Student: The target is a bacterial ArsR family transcriptional regulator, with this sequence: MRLTILIWLTEPKKHFPPQQDGNLVEDGVCVGFITEKIGQSQPTVTTHMQTLAKAGLVTSKKIKNCVCYKRDAPSIDRFLGDLVGVLRRP

The starting design is this minibinder: PPSAKEILEILLKIMEKAVEKLVKNAKNMSKSEKKKEVKILIRQMEILKVLADDEKPEKYDKLMKKVEKIVNQ

In silico complex, binder last:
């Protein structure tokens, strides 16, 4: 589930409707939209997002009464770069 | 497009290969180089566990133990 959420957050306009408050790309996806898309309980979705944030893979921002999540591009790029580096080593 | 499960399987195979290479090359590495590479691989495996919803943690734990032995050589 967590990797699927992260993939959606790399292409938020493809997977989520326009938000009334906050830009999907700049501010991130409101947790309510993530909850609706997954169809799990809000406490379960909040746990996923907090686990991803603790791992440094997403950041959060409060927009009015909603917590929005977006991918942490530098951390993801570092993770992918370190993996590719392994394949290039003799 | 590949599914999330397919992506995780590929990433785990890449990690297994990375561990094999590190174990094989450890004899030729300085203590400082070993600590740096071990820290990177441990962090990558922790990230993979999170992305896999903490499912089948024994695969990652086995690889992490194998990598951690290198620091003690």
């Amino acid at each position: 589930m967590r990797l699927t959420i992260l993939i959606w957050l790399t292409e938020p306009k493809k997977h989520f409707p326009p938000q009334q408050d906050g830009n999907l790309v700049e501010d991130g996806v409101c947790v309510g939209f993530i909850t609706e898309k997954i169809g799990q309980s809000q406490p379960t979705v909040t746990t996923h997002m907090q686990t991803l944030a603790k791992a440094g893979l997403v950041t959060s921002k409060k927009i009015k009464n909603c917590v929005c999540y977006k991918r942490d591009a530098p951390s993801i790029d570092r993770f992918l770069g370190d993996l590719v580096g392994v394949l290039r080593r003799p | 497009p590949p599914s999330a499960k397919e992506i995780l399987e590929i990433l785990l195979k890449i990690m297994e290969k990375a561990v094999e290479k590190l174990v094989k090359n450890a004899k030729n590495m300085s203590k400082s180089e070993k600590k740096k590479e071990v820290k990177i691989l441990i962090r990558q495996m922790e990230i993979l566990k999170v992305l896999a919803d903490d499912e089948k943690p024994e695969k990652y734990d086995k690889l992490m133990k194998k990598v951690e032995k290198i620091v003690n050589q």

Where do they meet?

Tutor: Two binder helices cover a largely hydrophobic patch that includes the target's Leu3, Leu57, Phe79, Leu83, Val86 and Leu87. The target's charged Arg2, Asp82 and Arg89 border it. Every complex here is a computed model, so each binding outcome is a prediction, not a measurement.

Student: Take L11M/I14L/I40R. In the binder's first helix, Leu11 grazes target Leu83 and Ile14 rests on target Leu87. In the second, Ile40 lies against target Asp82.

Tutor: Predicted affinity increases, making this mutant the incumbent, the best design so far and the base for further edits. Met11 packs on the target's Phe79 and Leu83, and Leu14 on its Leu83, Val86 and Leu87, while Arg40 only brushes Asp82. Fuller hydrophobic coverage may explain the gain, but no single edit can take the credit.

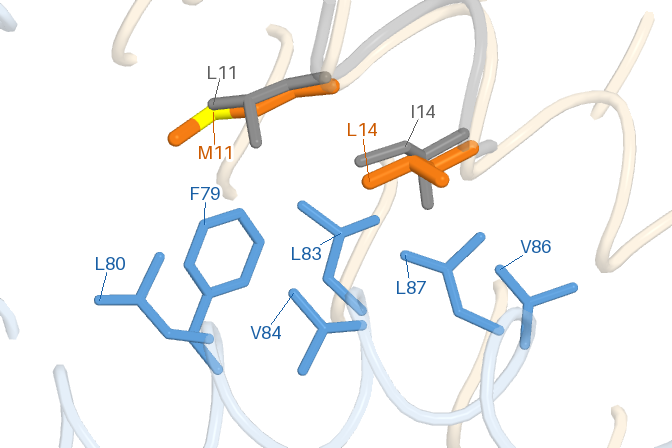
I14L and L11M beside target Phe79, Leu83, Val86 and Leu87, with old side chains gray, new ones orange and target residues blue. Only one of the repeated predictions is pictured each time, with dashes for its possible hydrogen bonds; a bond that most other predictions lack is treated as absent in the text.

Student: What about L48A? The binder's Leu48, in the second helix, has only faint contact with target Phe79.

Tutor: Predicted affinity decreases. Alanine also just skims Phe79, so that contact explains little. Leucine's bulk may support the packing nearby.

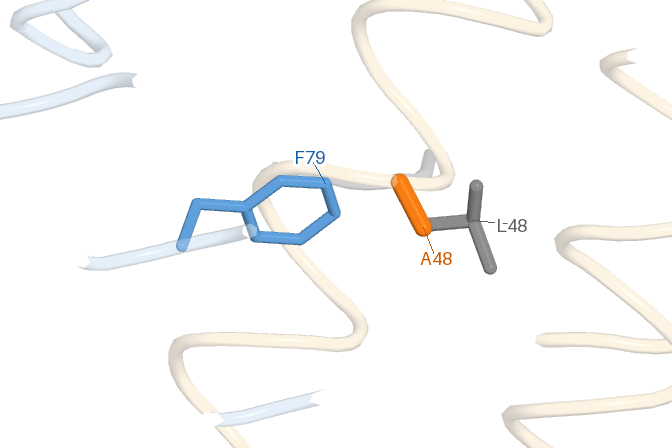
L48A with target Phe79.

Student: And L48F, putting a ring in place of that same leucine?

Tutor: Predicted affinity is about level, so the incumbent stays. Phenylalanine hardly meets target Phe79 either. A large nonpolar side chain seems acceptable here, with no reward for extra size.

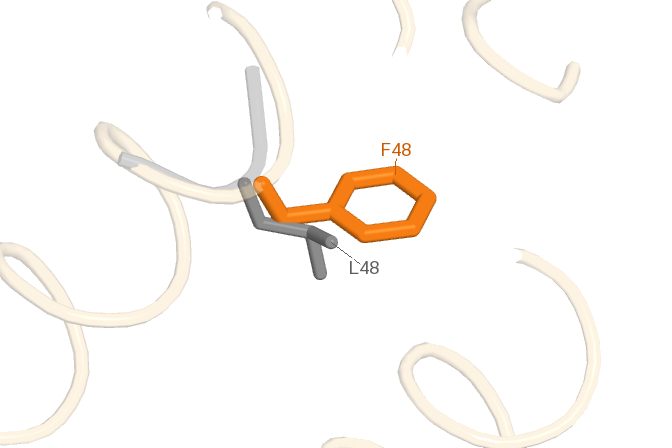
L48F, with no target residue near enough to be drawn.

Student: L14R replaces the binder leucine lying across the target's Leu83, Val86 and Leu87.

Tutor: That decreases predicted affinity. Arginine still reaches Leu83 and Leu87 but loses Val86, and binder Lys21 drops its hydrogen bond to the Val86 backbone. A charge probably sits poorly among these hydrocarbon side chains.

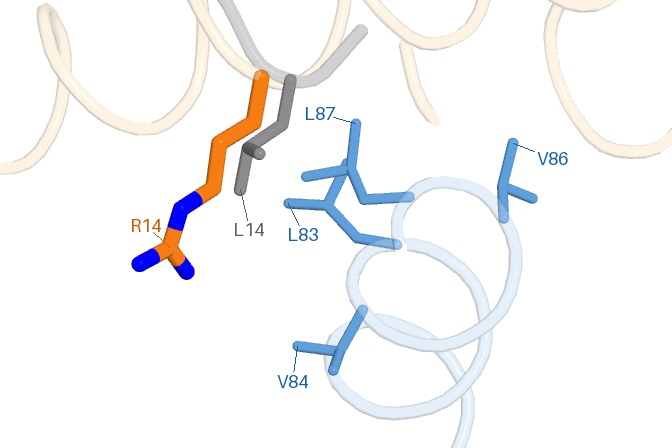
L14R among target Leu83, Val84, Val86 and Leu87.

Student: How does A4P fare? Ala4, at the start of the binder's first helix, touches target Leu3.

Tutor: There is no real change in predicted affinity, and the edit isn't kept. Proline holds the Leu3 contact. A helix's first turn often tolerates proline, since the backbone there needs no amide hydrogen to bond within the helix.

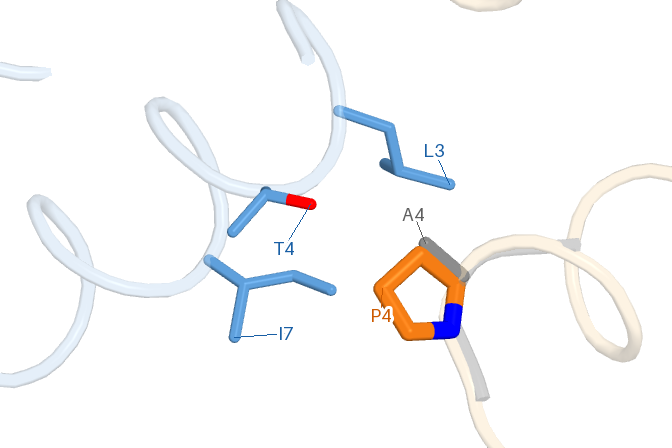
A4P near target Leu3, Thr4 and Ile7.

Student: L48N returns to the binder leucine at the edge of target Phe79.

Tutor: Predicted affinity decreases sharply. Asparagine does pack on Phe79, but binder Met11 loses target Leu83. An amide is costly to shield from water and is a weak helix former, and either could outweigh the closer contact.

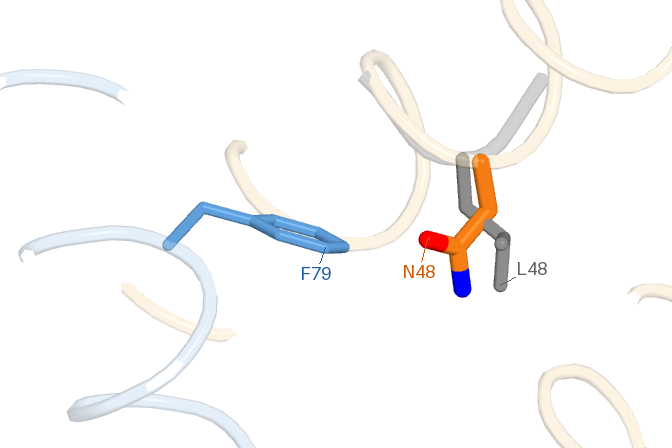
L48N beside target Phe79.

Student: Next is Q44V, in the binder's second helix, where glutamine lies on the target's Phe79 and Asp82.

Tutor: With this edit predicted affinity increases, and the mutant becomes the incumbent. Valine packs on the target's Asp82 and Leu83. Binder Glu37, Arg40 and Leu41 gain packing on target Arg89, Gly85 and Val86 respectively, though the first helix gives up some contacts. A shorter side chain may let the second helix settle more snugly.

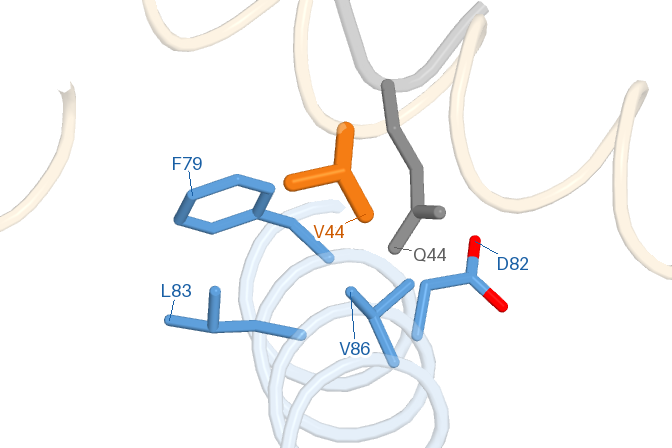
Q44V with target Phe79, Asp82, Leu83 and Val86.

Student: Consider I7Q/R43Q/D53E. Binder Ile7 rests on target Leu3, and binder Arg43 forms a salt bridge with target Asp82. Asp53, in a binder loop, packs on the target's Met1 and Arg2, hydrogen-bonds to their backbone and pairs with Arg2's charge.

Tutor: The result is a large decrease in predicted affinity. Gln7 only grazes the target, Gln43 has no lasting contact, and Glu53 keeps the backbone bonds without the salt bridge. Binder Asp54 also loses its bridge to Arg2. Weaker packing and lost charge pairs could both contribute, but their shares can't be separated.

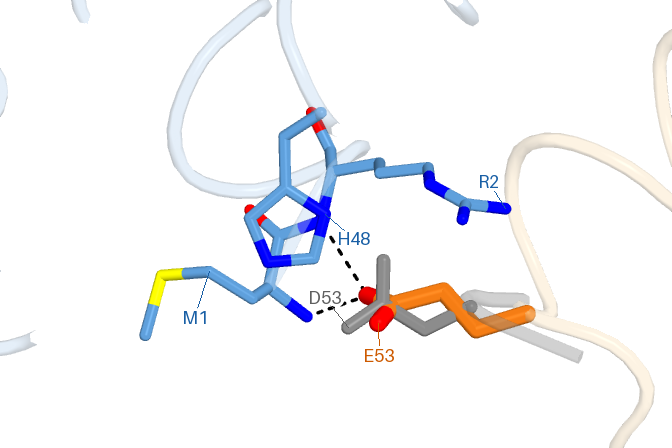
D53E near target Met1, Arg2 and His48.

Student: A18L enlarges an alanine in the binder's first helix that just reaches target Val86.

Tutor: Predicted affinity decreases, even though leucine now packs on Val86. The contacts don't account for that; perhaps the space is too tight for the larger group.

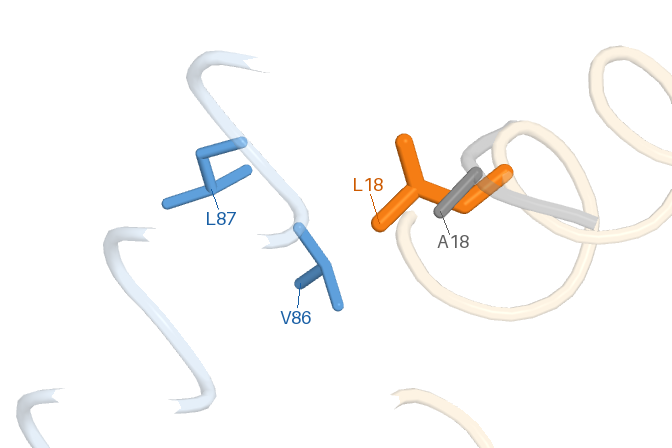
A18L beside target Val86 and Leu87.

Student: What of K21R/D54G/E55K? Binder Lys21 hydrogen-bonds to the backbone of target Arg89 and lies on target Pro90. In the binder's loop, Asp54 forms a salt bridge with target Arg2, while Glu55 has no stable contact.

Tutor: Together they decrease predicted affinity. Arg21 bonds to the backbone of target Leu87 and Arg89, Gly54 scarcely touches Arg2, and Lys55 finds no partner. Binder Asp53 loses its Arg2 bridge too. Removing negative charge near that arginine is a plausible cause, though no edit is isolated.

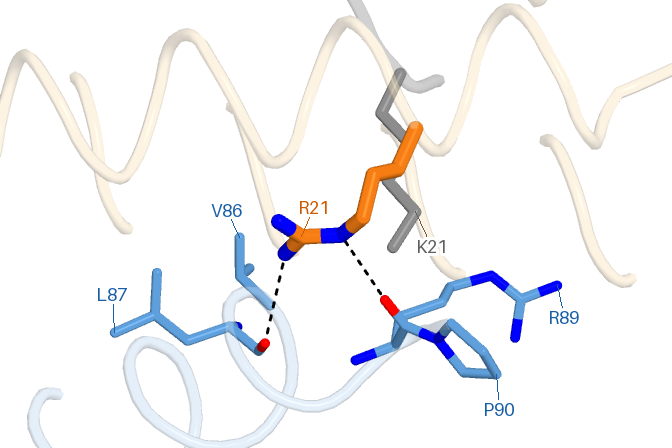
K21R with target Val86, Leu87, Arg89 and Pro90.

Student: V44N changes the binder valine that sits on target Asp82 and Leu83.

Tutor: Predicted affinity stays about the same, and valine remains. Asparagine packs on target Phe79 and Asp82 and hydrogen-bonds to the latter, while binder Glu37 loses target Arg89. Since asparagine matches valine and valine beats glutamine, compactness may matter more here than hydrophobicity.

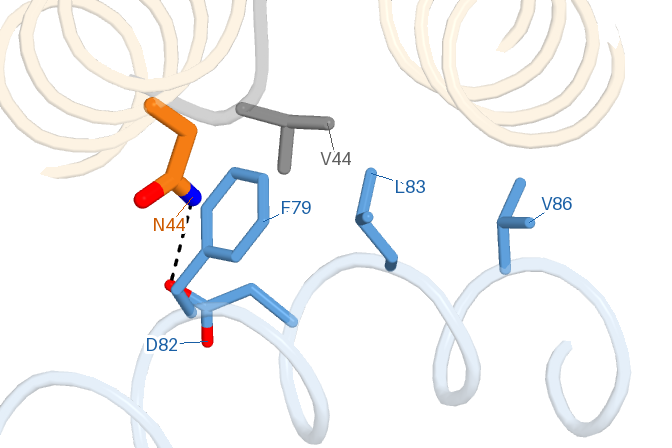
V44N with target Phe79, Asp82, Leu83 and Val86.

Student: And E37G? This glutamate in the binder's second helix packs against target Arg89 and forms a salt bridge with it.

Tutor: A decrease in predicted affinity follows. Glycine makes no persistent contact, and a new bridge from binder Arg40 to target Asp82 apparently doesn't compensate. Losing the partner for Arg89 likely hurts, and glycine may also loosen the helix.

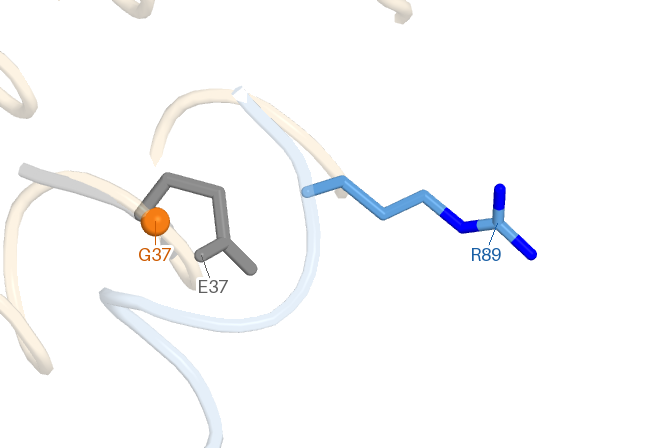
E37G near target Arg89.

Student: N25D alters an asparagine in the binder's first helix that brushes target Pro90.

Tutor: Predicted affinity increases, giving a new incumbent. Aspartate packs on target Arg89 and takes over the salt bridge from binder Glu37. Binder Lys21 now lies near Arg89, a pairing of like charges that the added acid may help offset.

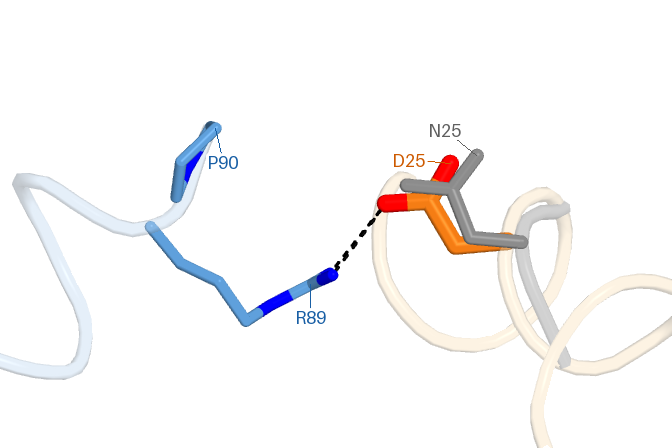
N25D beside target Arg89 and Pro90.

Student: What does D53E do alone? The binder's aspartate still has its packing and backbone bonds at target Met1 and Arg2, plus the Arg2 salt bridge.

Tutor: It decreases predicted affinity. Glutamate keeps the packing and hydrogen bonds but not the bridge, and binder Leu51 loses target Leu57. The charge is unchanged, so the extra methylene probably spoils the geometry.

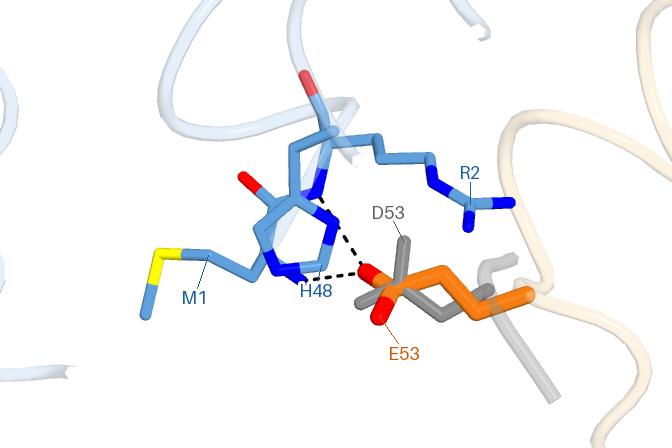
D53E with target Met1, Arg2 and His48.

Student: And D53P, at that same binder aspartate holding target Met1 and Arg2?

Tutor: Here too predicted affinity decreases. Proline has no sustained contact with the target. It offers neither a charge nor a side chain able to hydrogen-bond, which likely explains the loss.

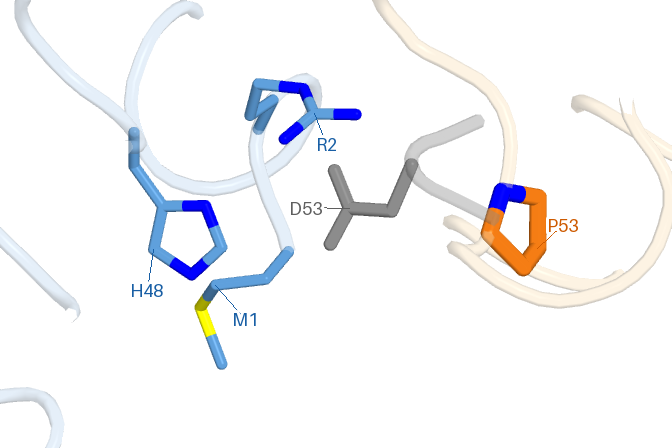
D53P with target Met1, Arg2 and His48.

Student: Take M15F/L48E/D53E. Binder Met15, in the first helix, skims the target's Leu83, Val86 and Leu87. Binder Leu48 now packs on target Phe79, and Asp53 engages target Met1 and Arg2 as before.

Tutor: For this mutant, predicted affinity decreases. Phe15 only brushes Leu83, Glu48 stays against Phe79, and Glu53 again lacks the salt bridge. D53E is unfavorable alone, so the effect of the other edits is uncertain, though a charge beside Phe79 seems a poor match.

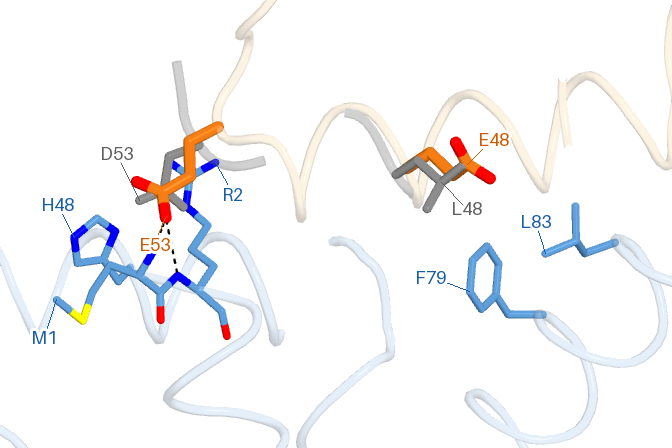
D53E and L48E with target Met1, Arg2, His48, Phe79 and Leu83.

Student: What happens with L51R? Leu51, late in the binder's second helix, packs on target Leu3 and Leu57 and shares a backbone hydrogen bond with Leu3.

Tutor: Predicted affinity decreases greatly. The modeled complex has no reliable arrangement, so new contacts can't be described. Presumably a long, charged side chain cannot fill leucine's hydrophobic niche.

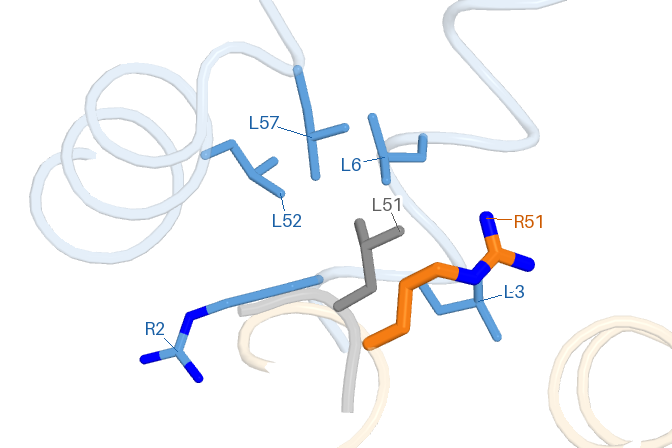
L51R with target Arg2, Leu3, Leu6, Leu52 and Leu57.

Student: Which design comes out best overall?

Tutor: The one carrying L11M/I14L/N25D/I40R/Q44V. Its predicted affinity is far above the starting design's, and its interface is modeled with confidence. Its sequence is: PPSAKEILEIMLKLMEKAVEKLVKDAKNMSKSEKKKEVKRLIRVMEILKVLADDEKPEKYDKLMKKVEKIVNQ

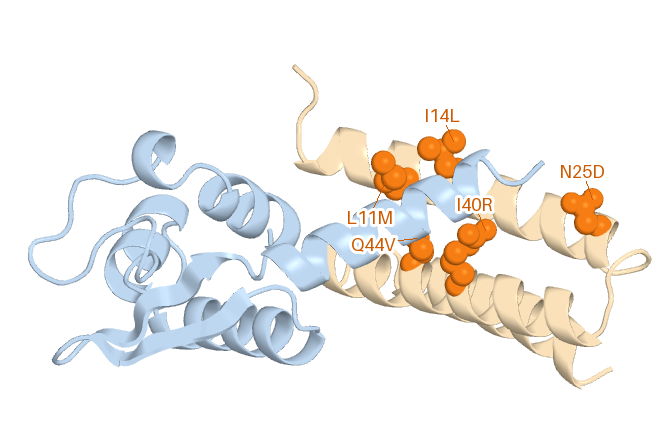
The final complex, with the target pale blue, the binder pale orange and side chains that differ from the start as orange spheres.

Student: So what does this target want from a binder?

Tutor: The predictions favor a hydrophobic center with well-placed charges around it. Binder Leu51 covers target Leu3 and Leu57, and Ala4, Ile7 and Leu8 also meet Leu3. Binder Met11, Leu14 and Leu41 cover target Leu83, Leu87 and Val86, while Ile47 and Leu48 meet target Phe79. Position 48 does best with a large nonpolar side chain, 44 with a compact one such as valine or asparagine, and 18 with alanine over leucine.

At the rim, they favor binder Asp53 for the target's Met1 and Arg2, and Asp25 and Glu37 by its Arg89. Binder Arg43 pairs with target Asp82, though its value is never tested alone.

They argue against arginine at binder positions 14 and 51, alanine or asparagine at 48, glycine at 37, and glutamate or proline at 53. An added contact does not by itself raise predicted affinity; the side chain's size and chemistry must also suit its surroundings.